Side-chain substitutions in a minibinder against a Gordonia DUF4333 protein

The target is a DUF4333 domain-containing protein from Gordonia: MRARIAGGIAAAAVVFAGLTGCSVEASVGGKSVSKSELETKAKAALQPQVNVTFDEFRCQGGLELKTGKTQQCAIQFNNQWQIVNVTATDDDGKFNVKTVPGIVPQPEWAK

The starting binder has 88 residues: SNNVEIEIEVGDEVLRITPATFSESDLERFESMLIDYVREMGFLLGLYHLRQQFRKARKKAEKEGDEELARVFRNLIGTVETVIARFQ

Co-folded model of the target and the binder:
């Protein structure tokens, strides 16, 4: 959830800011995305939103590009691990990349 | 900027800032909200995202000549950076 700013009575400038999971859309071609391509594309989509360099971006597997299919990934940053959920949002290669608040142990599949 | 209200939600807490009445107590409350949230949630990466949102807003205010609003965002960015440093 993001911050909401309601303008006053006239020509208001409204700024929203919030402490939520970072979410961004990405796109690829084809019917599915391999593990390594998902890691590359999801990382590339997410990293500019936070303007830091991740130490690792690992996914458990690839992603079928069919609406509602999901894959779990993880970031290593600041010596800690954080889950990233990836969800196909259409059948045409679009997917959402969203961080999950909280720090987790390194996933077994990220070793 | 006479009609701008900035609403910042952190967890279940909301801070509303009006540039014309912006004060040290606003920054103190904002810092406290961020610290409490990070302690409870362990979500440091969200602070970097929030910093980017404020950086964009500051740049926009500077480009439009709105120094009062730009000053608010400079102070908000400084507070976010203080909290980041505390938890790194």
């Amino acid at each position: 959830m993001r911050a909401r700013i309601a303008g006053g009575i006239a020509a208001a400038a409204v700024v929203f800011a919030g402490l939520t999971g970072c979410s961004v859309e990405a796109s690829v071609g084809g019917k599915s995305v391999s593990k390594s391509e998902l890691e590359t594309k999801a990382k590339a989509a997410l990293q500019p939103q936070v303007n830091v360099t991740f130490d690792e971006f690992r996914c458990q597997g690839g992603l079928e590009l069919k609406t509602g299919k999901t894959q779990q990934c993880a970031i290593q940053f600041n010596n800690q691990w954080q889950i990233v959920n990836v969800t196909a949002t259409d059948d045409d290669g679009k997917f959402n990349v969203k961080t999950v608040p909280g720090i987790v142990p390194q996933p077994e599949w990220a070793k | 900027s006479n009609n701008v209200e900035i609403e910042i939600e952190v967890g279940d807490e909301v801070l509303r800032i009006t540039p014309a009445t912006f004060s040290e107590s606003d920054l103190e409350r904002f810092e406290s909200m961020l610290i409490d949230y990070v302690r409870e949630m362990g979500f440091l990466l969200g602070l970097y995202h929030l910093r980017q949102q404020f950086r964009k807003a500051r740049k926009k205010a500077e480009k439009e000549g709105d120094e009062e609003l730009a000053r608010v965002f400079r102070n908000l960015i400084g507070t976010v950076e203080t909290v980041i440093a505390r938890f790194q």

The site has two main parts. An extended, largely nonpolar stretch of the target, from V15 to L19, meets side chains from the binder's first strand and its helices. A second patch, around target Q49, V50, N51, F54 and F77, meets the binder's second helix, while the loop before that helix reaches target Q82. All structures and effects on binding described here come from computation, and none has been measured. Each mutant is compared with the baseline, the best design so far, and every substitution is in the binder.

The first mutant is L45→V/L50→Y, in the second helix. L45 rests against target V50, F54 and F77, and L50 against target A17 and G18. The pair is predicted to be harmful. The mutant cannot be placed reliably on the target, so a shorter reach at 45 and excess bulk at 50 are only possible explanations.

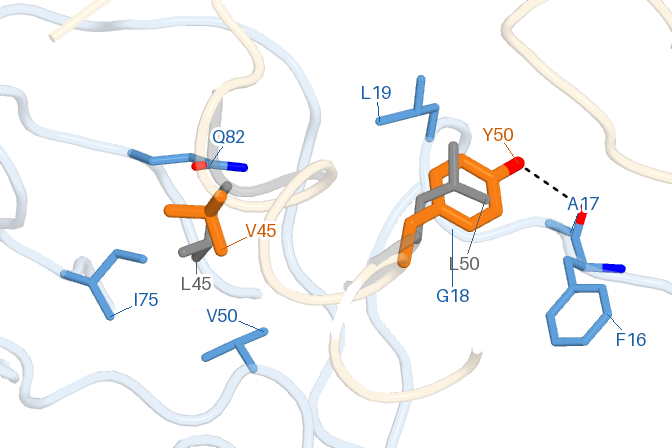
L45→V/L50→Y near target A17, G18, V50 and Q82, with old side chains in gray, new ones in orange and target residues in blue. In every panel, a dashed line is a polar contact in that particular model; the text goes by what most predictions agree on, which may be fewer bonds.

In H49→I/A57→E, the histidine touches target C22 and Q49, while the alanine has no lasting contact. This mutant scores level with the baseline and is not kept. I49 meets target G18, C22 and V50, and E57 reaches target V14 and F16. Losses elsewhere, including that of binder Y48 against target V50, may offset the gains.

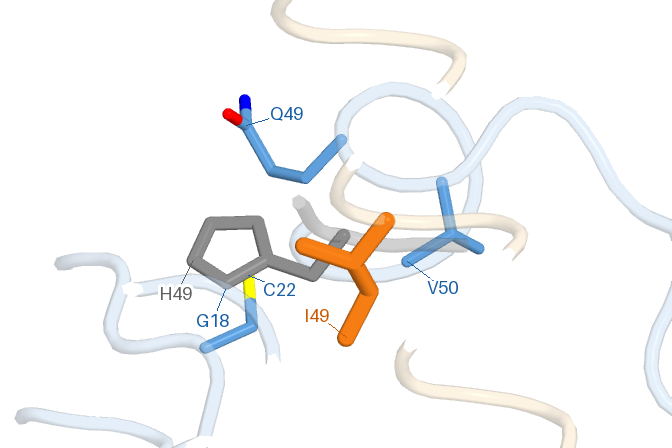
H49→I among target G18, C22, Q49 and V50.

L34→W/Q52→W replaces a first-helix leucine that grazes target L19 and a second-helix glutamine lying against target Q49, V50 and N51. The result is a far poorer predicted binder, with no dependable bound structure. Either tryptophan could be too large for its surroundings.

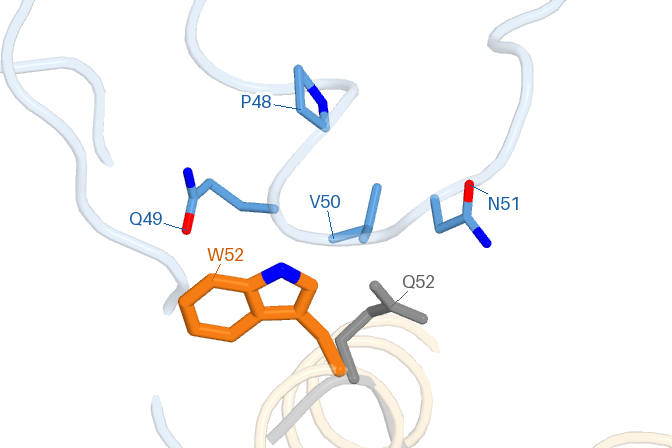
Q52→W, overlaid on the baseline pose, beside target P48, Q49, V50 and N51.

Q53→S shortens a second-helix residue that only brushes target F16, A17 and G18. It is predicted to be harmless, and the baseline stands. The serine makes no steady contact, and binder L47 leaves target L19, which suggests that neither interaction contributes much.

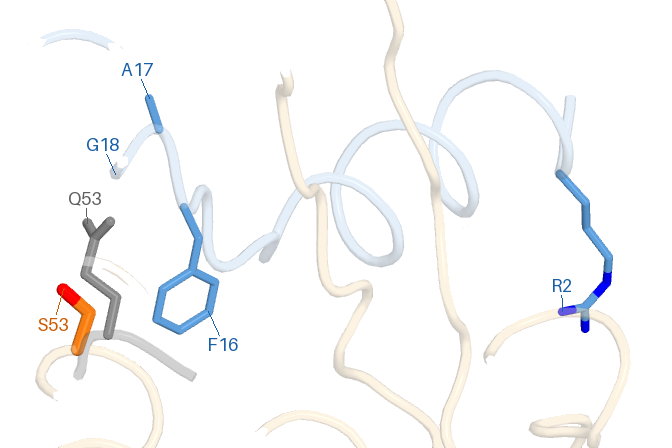
Q53→S near target F16, A17 and G18.

E7→A/H49→Y changes a first-strand glutamate that lightly touches target V15 and A17, along with the histidine beside target C22 and Q49. The mutant scores above the baseline, and both substitutions are carried forward. Y49 keeps the histidine's partners and adds target G18 and V50, while A7 only skims target V14 and V15. The larger ring may help by bridging the two parts of the site, although this pair does not isolate its effect.

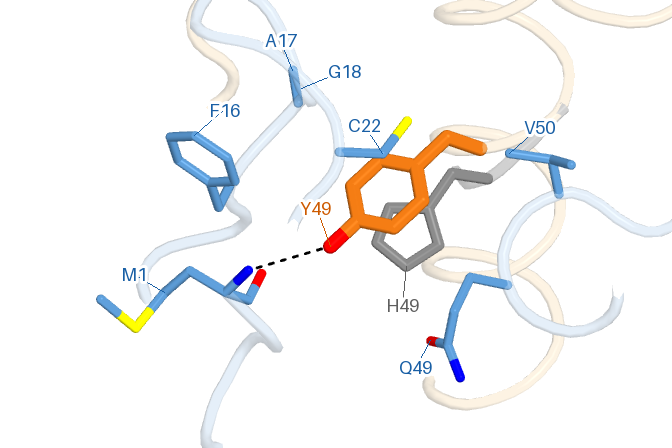
H49→Y with target G18, C22, Q49 and V50.

F43→S removes a loop aromatic that, in this baseline, leans on target Q82. The mutant is expected to be a stronger binder and becomes the baseline. S43 hydrogen-bonds to target Q82 and touches target I103. A small polar group probably suits the glutamine's amide better than a phenyl ring does.

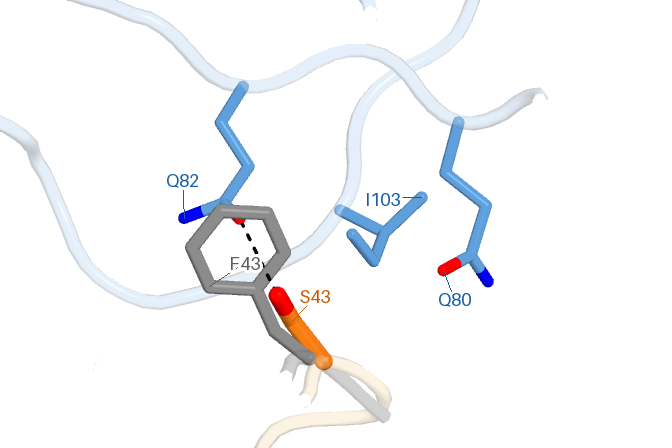
F43→S beside target Q80, Q82 and I103.

In N3→S/L50→F, the loop asparagine is at the fringe of target A11 and A12, and the leucine now sits on target L19. The combination scores below the baseline. S3 forms a backbone hydrogen bond with target A12 and F50 adds target A17, but binder Q52 loses target V50. The new contacts may come at the expense of a more useful one.

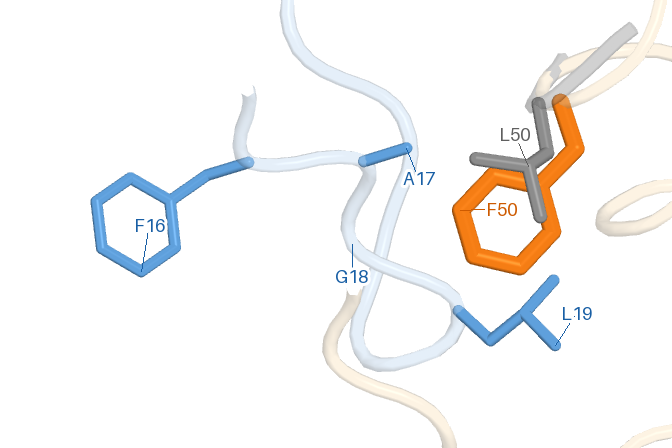
L50→F near target F16, A17, G18 and L19.

I6→V/A57→M alters a strand residue and a helix residue that both contact target F16. Together they are predicted to be damaging. The binder shifts, V6 loses its hold, and M57 meets target I5 and V15. Backbone hydrogen bonds from binder E5 to target A12 and V14, and from binder A7 to target V14, disappear, so disrupted strand pairing is a likely cause.

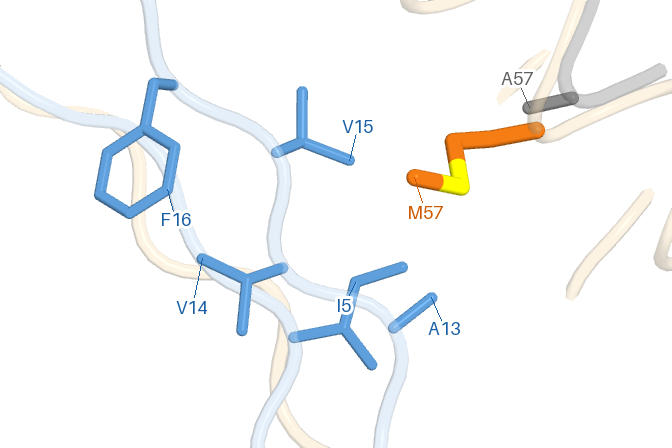
A57→M with target I5, V15 and F16.

Q52→F/A57→I puts larger nonpolar groups in place of the glutamine on target Q49, V50 and N51 and the alanine on target F16. It scores far below the baseline. No trustworthy complex emerges, leaving crowding at either position as a conjecture.

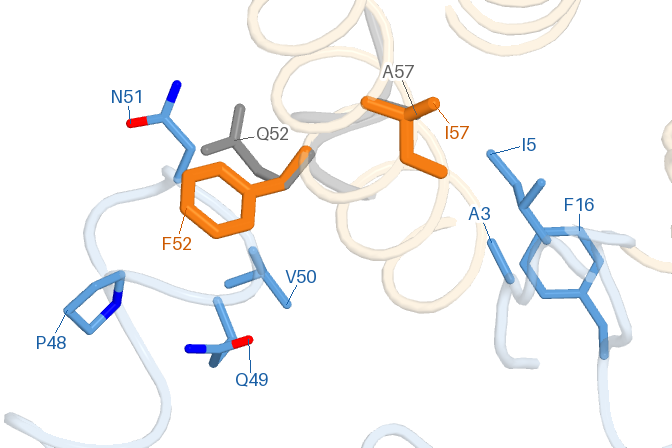
Q52→F/A57→I near target F16, Q49, V50 and N51.

L50→F on its own replaces the leucine that meets target L19. A weaker binder is expected. The ring spreads over target F16, G18 and L19, and binder Q52 again parts from target V50. This substitution is thus sufficient to do harm, perhaps because an aromatic ring here displaces the helix, which would also fit the earlier mutant carrying Y50.

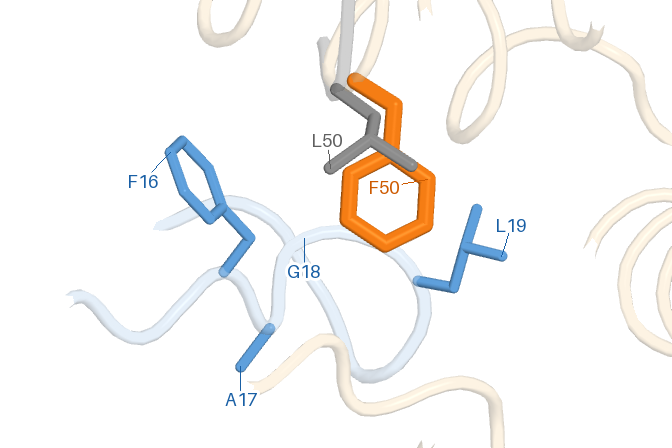
L50→F alongside target F16, A17, G18 and L19.

In G42→N/L45→A, the loop glycine has a backbone hydrogen bond to target Q80, and the leucine nestles against target V50, F54 and F77. The pair is predicted to be severely damaging, and its placement is uncertain. Both mutants that shorten L45 fare badly, suggesting that this hydrophobic patch needs leucine's reach, though each carries another substitution.

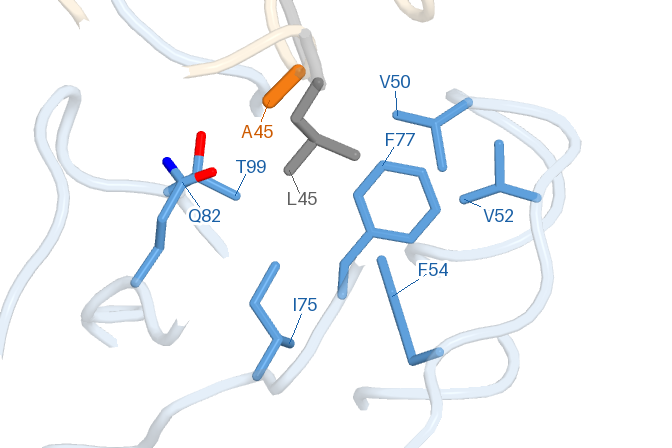
L45→A, overlaid on the baseline pose, facing target V50, F54 and F77.

S43→T/R55→Q changes the serine that engages target Q82 and I103 and a second-helix arginine just within reach of target N51. It is predicted to be tolerated, with no gain to carry forward. T43 preserves the hydrogen bond to target Q82, presumably through its own hydroxyl, and Q55 has no regular partner.

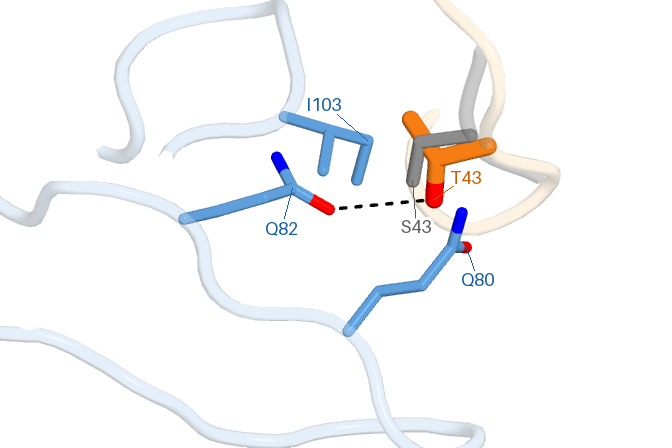
S43→T beside target Q80, Q82 and I103.

A7→L enlarges a residue that now touches target V15 and forms backbone hydrogen bonds with target V14 and F16. The mutant scores about the same as the baseline, so alanine stays. Leucine makes the same contacts, as might be expected where pairing depends chiefly on the main chain.

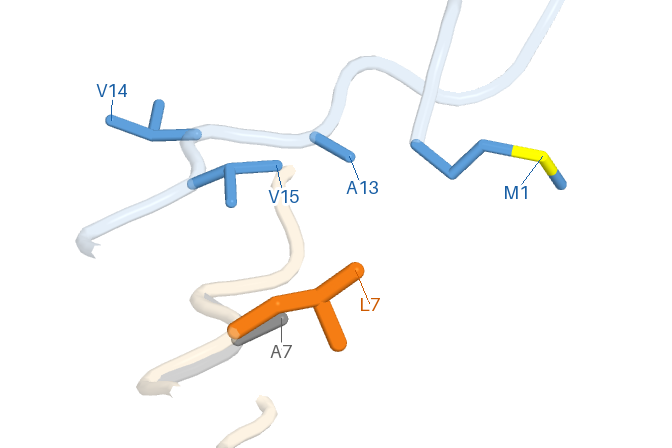
A7→L near target A13, V14 and V15.

A7→V/Q52→W changes that same strand-paired alanine and the glutamine against target Q49, V50 and N51. This is expected to be a much weaker binder, and no reliable arrangement is found for it. Because position 7 accepts leucine, and the other mutants with an aromatic at 52 also fall sharply, tryptophan is the likelier cause.

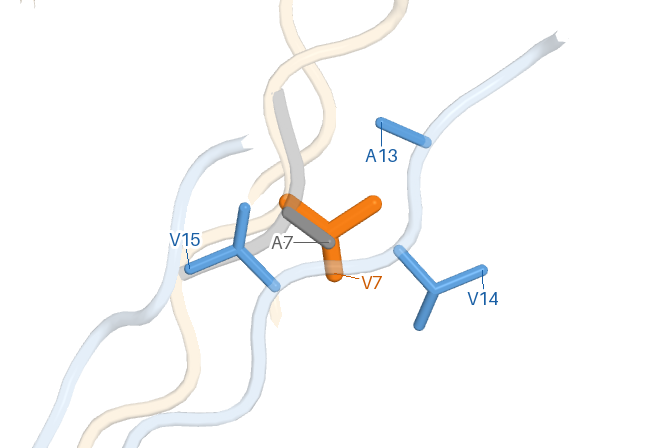
A7→V near target A13, V14 and V15.

I8→Y replaces a first-strand isoleucine in marginal contact with target F16. The substitution is predicted to be harmful. Y8 finds no stable partner, binder I6 leaves target F16, and binder E9 loses both its backbone hydrogen bond to target F16 and its contact with target A17. The tyrosine appears to unsettle the strand around it.

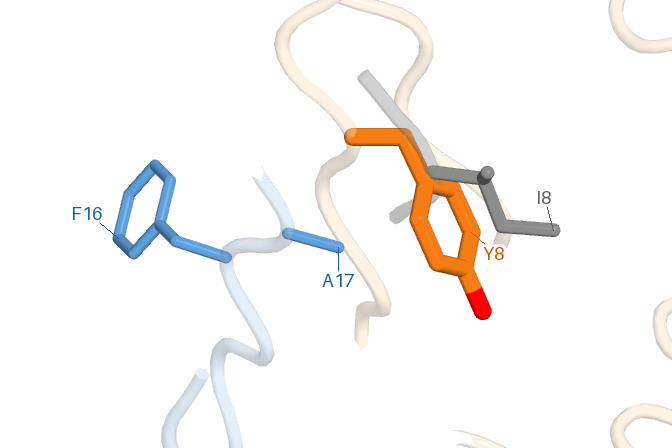
I8→Y beside target F16 and A17.

G42→M/S43→D alters adjacent loop residues, the glycine bonded through its backbone to target Q80 and the serine that contacts target Q82 and I103. The mutant is a better predicted binder and becomes the baseline. M42 takes over the contact with target I103, while D43 hydrogen-bonds to target Q82 and touches target P101. Binder M41 also gains a backbone hydrogen bond with target G102. The loop seems to fit more closely, but the credit cannot be divided between the substitutions.

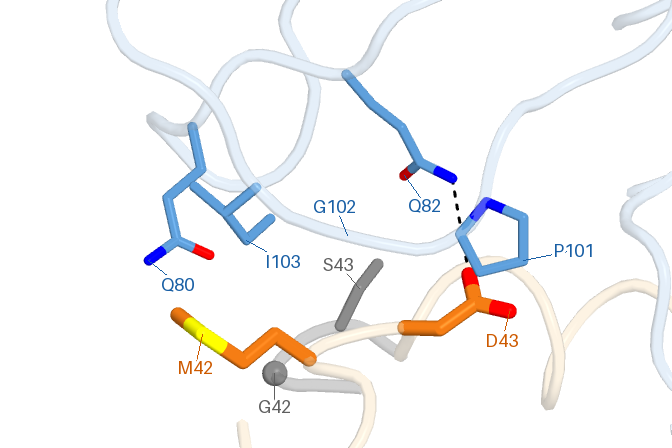
G42→M/S43→D with target Q82, P101, G102 and I103.

In E5→V/Q52→N, the strand glutamate now only skims target A13 and V14, and the glutamine still lies along target Q49, V50 and N51. The pair scores below the baseline. V5 remains peripheral, while N52 hydrogen-bonds to the backbone of target P48 and Q49 and keeps target N51, but loses target V50. The new bonds may not repay the packing that glutamine's extra methylene allows.

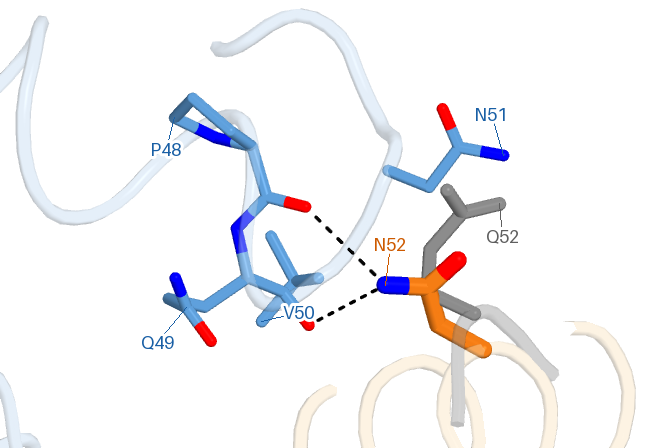
Q52→N beside target P48, Q49, V50 and N51.

I17→L/M41→H changes a second-strand residue with no persistent target contact and the first-helix methionine whose backbone pairs with target G102. It is predicted to be harmless but is not adopted. H41 keeps that hydrogen bond, which probably depends little on the side chain.

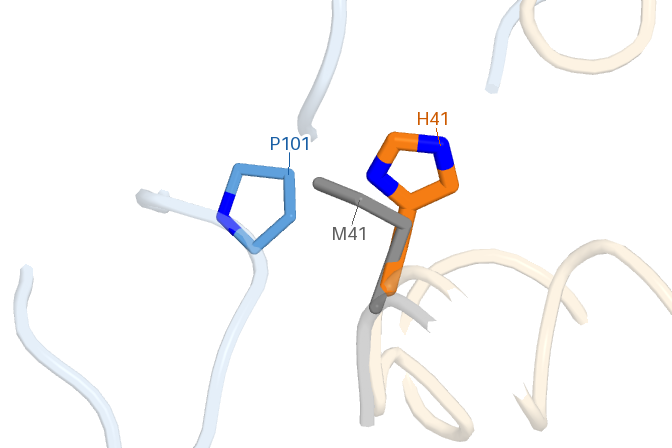
M41→H near target P101.

A7→E/V14→T restores glutamate where alanine touches target V15 and pairs with the backbone of target F16, and replaces binder V14, a second-strand residue without steady target contact. The mutant scores on a par with the baseline, which is retained. E7 touches target V14, T14 gains no partner, and binder K56 loses a hydrogen bond to target Q49. Tolerance of glutamate hints that Y49 supplies most of the earlier E7→A/H49→Y gain, though the background differs.

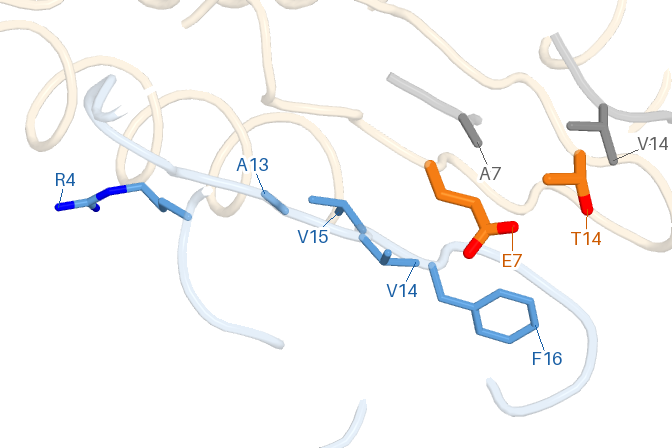
A7→E/V14→T in the binder, with target V14, V15 and F16.

The best design carries E7→A/G42→M/F43→D/H49→Y and is a far better predicted binder than the start, with a confidently modelled interface: SNNVEIAIEVGDEVLRITPATFSESDLERFESMLIDYVREMMDLLGLYYLRQQFRKARKKAEKEGDEELARVFRNLIGTVETVIARFQ

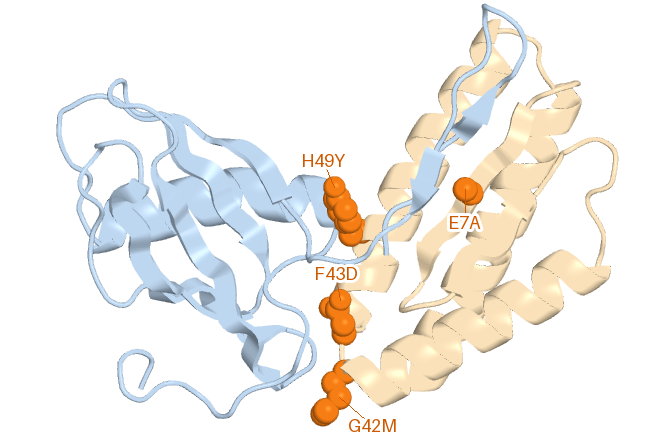
The whole final complex, with the target in pale blue, the binder in pale orange and side chains that differ from the start as orange spheres.

Against this target, the predictions favor a second helix that gathers L45, Y48, Y49 and Q52 around target V50. Binder position 45 appears to need a hydrophobic side chain long enough to reach target F54 and F77, position 49 suits a tyrosine spanning target C22 to V50, and position 52 does best with glutamine. In the preceding loop, they favor a small hydrogen-bonding residue at 43 facing target Q82, the best combination being D43 with M42 against target I103. Binder positions 7 and 41 seem to work mainly through the backbone and accept other side chains.

The predictions disfavor an aromatic ring at binder position 50 and substitutions that loosen the first strand's pairing with the target, such as tyrosine at 8. On the evidence of paired substitutions, they also argue against shortening L45 and against making Q52 either aromatic or shorter. Added contacts are a poor guide when they displace that strand pairing or the packing on target V50.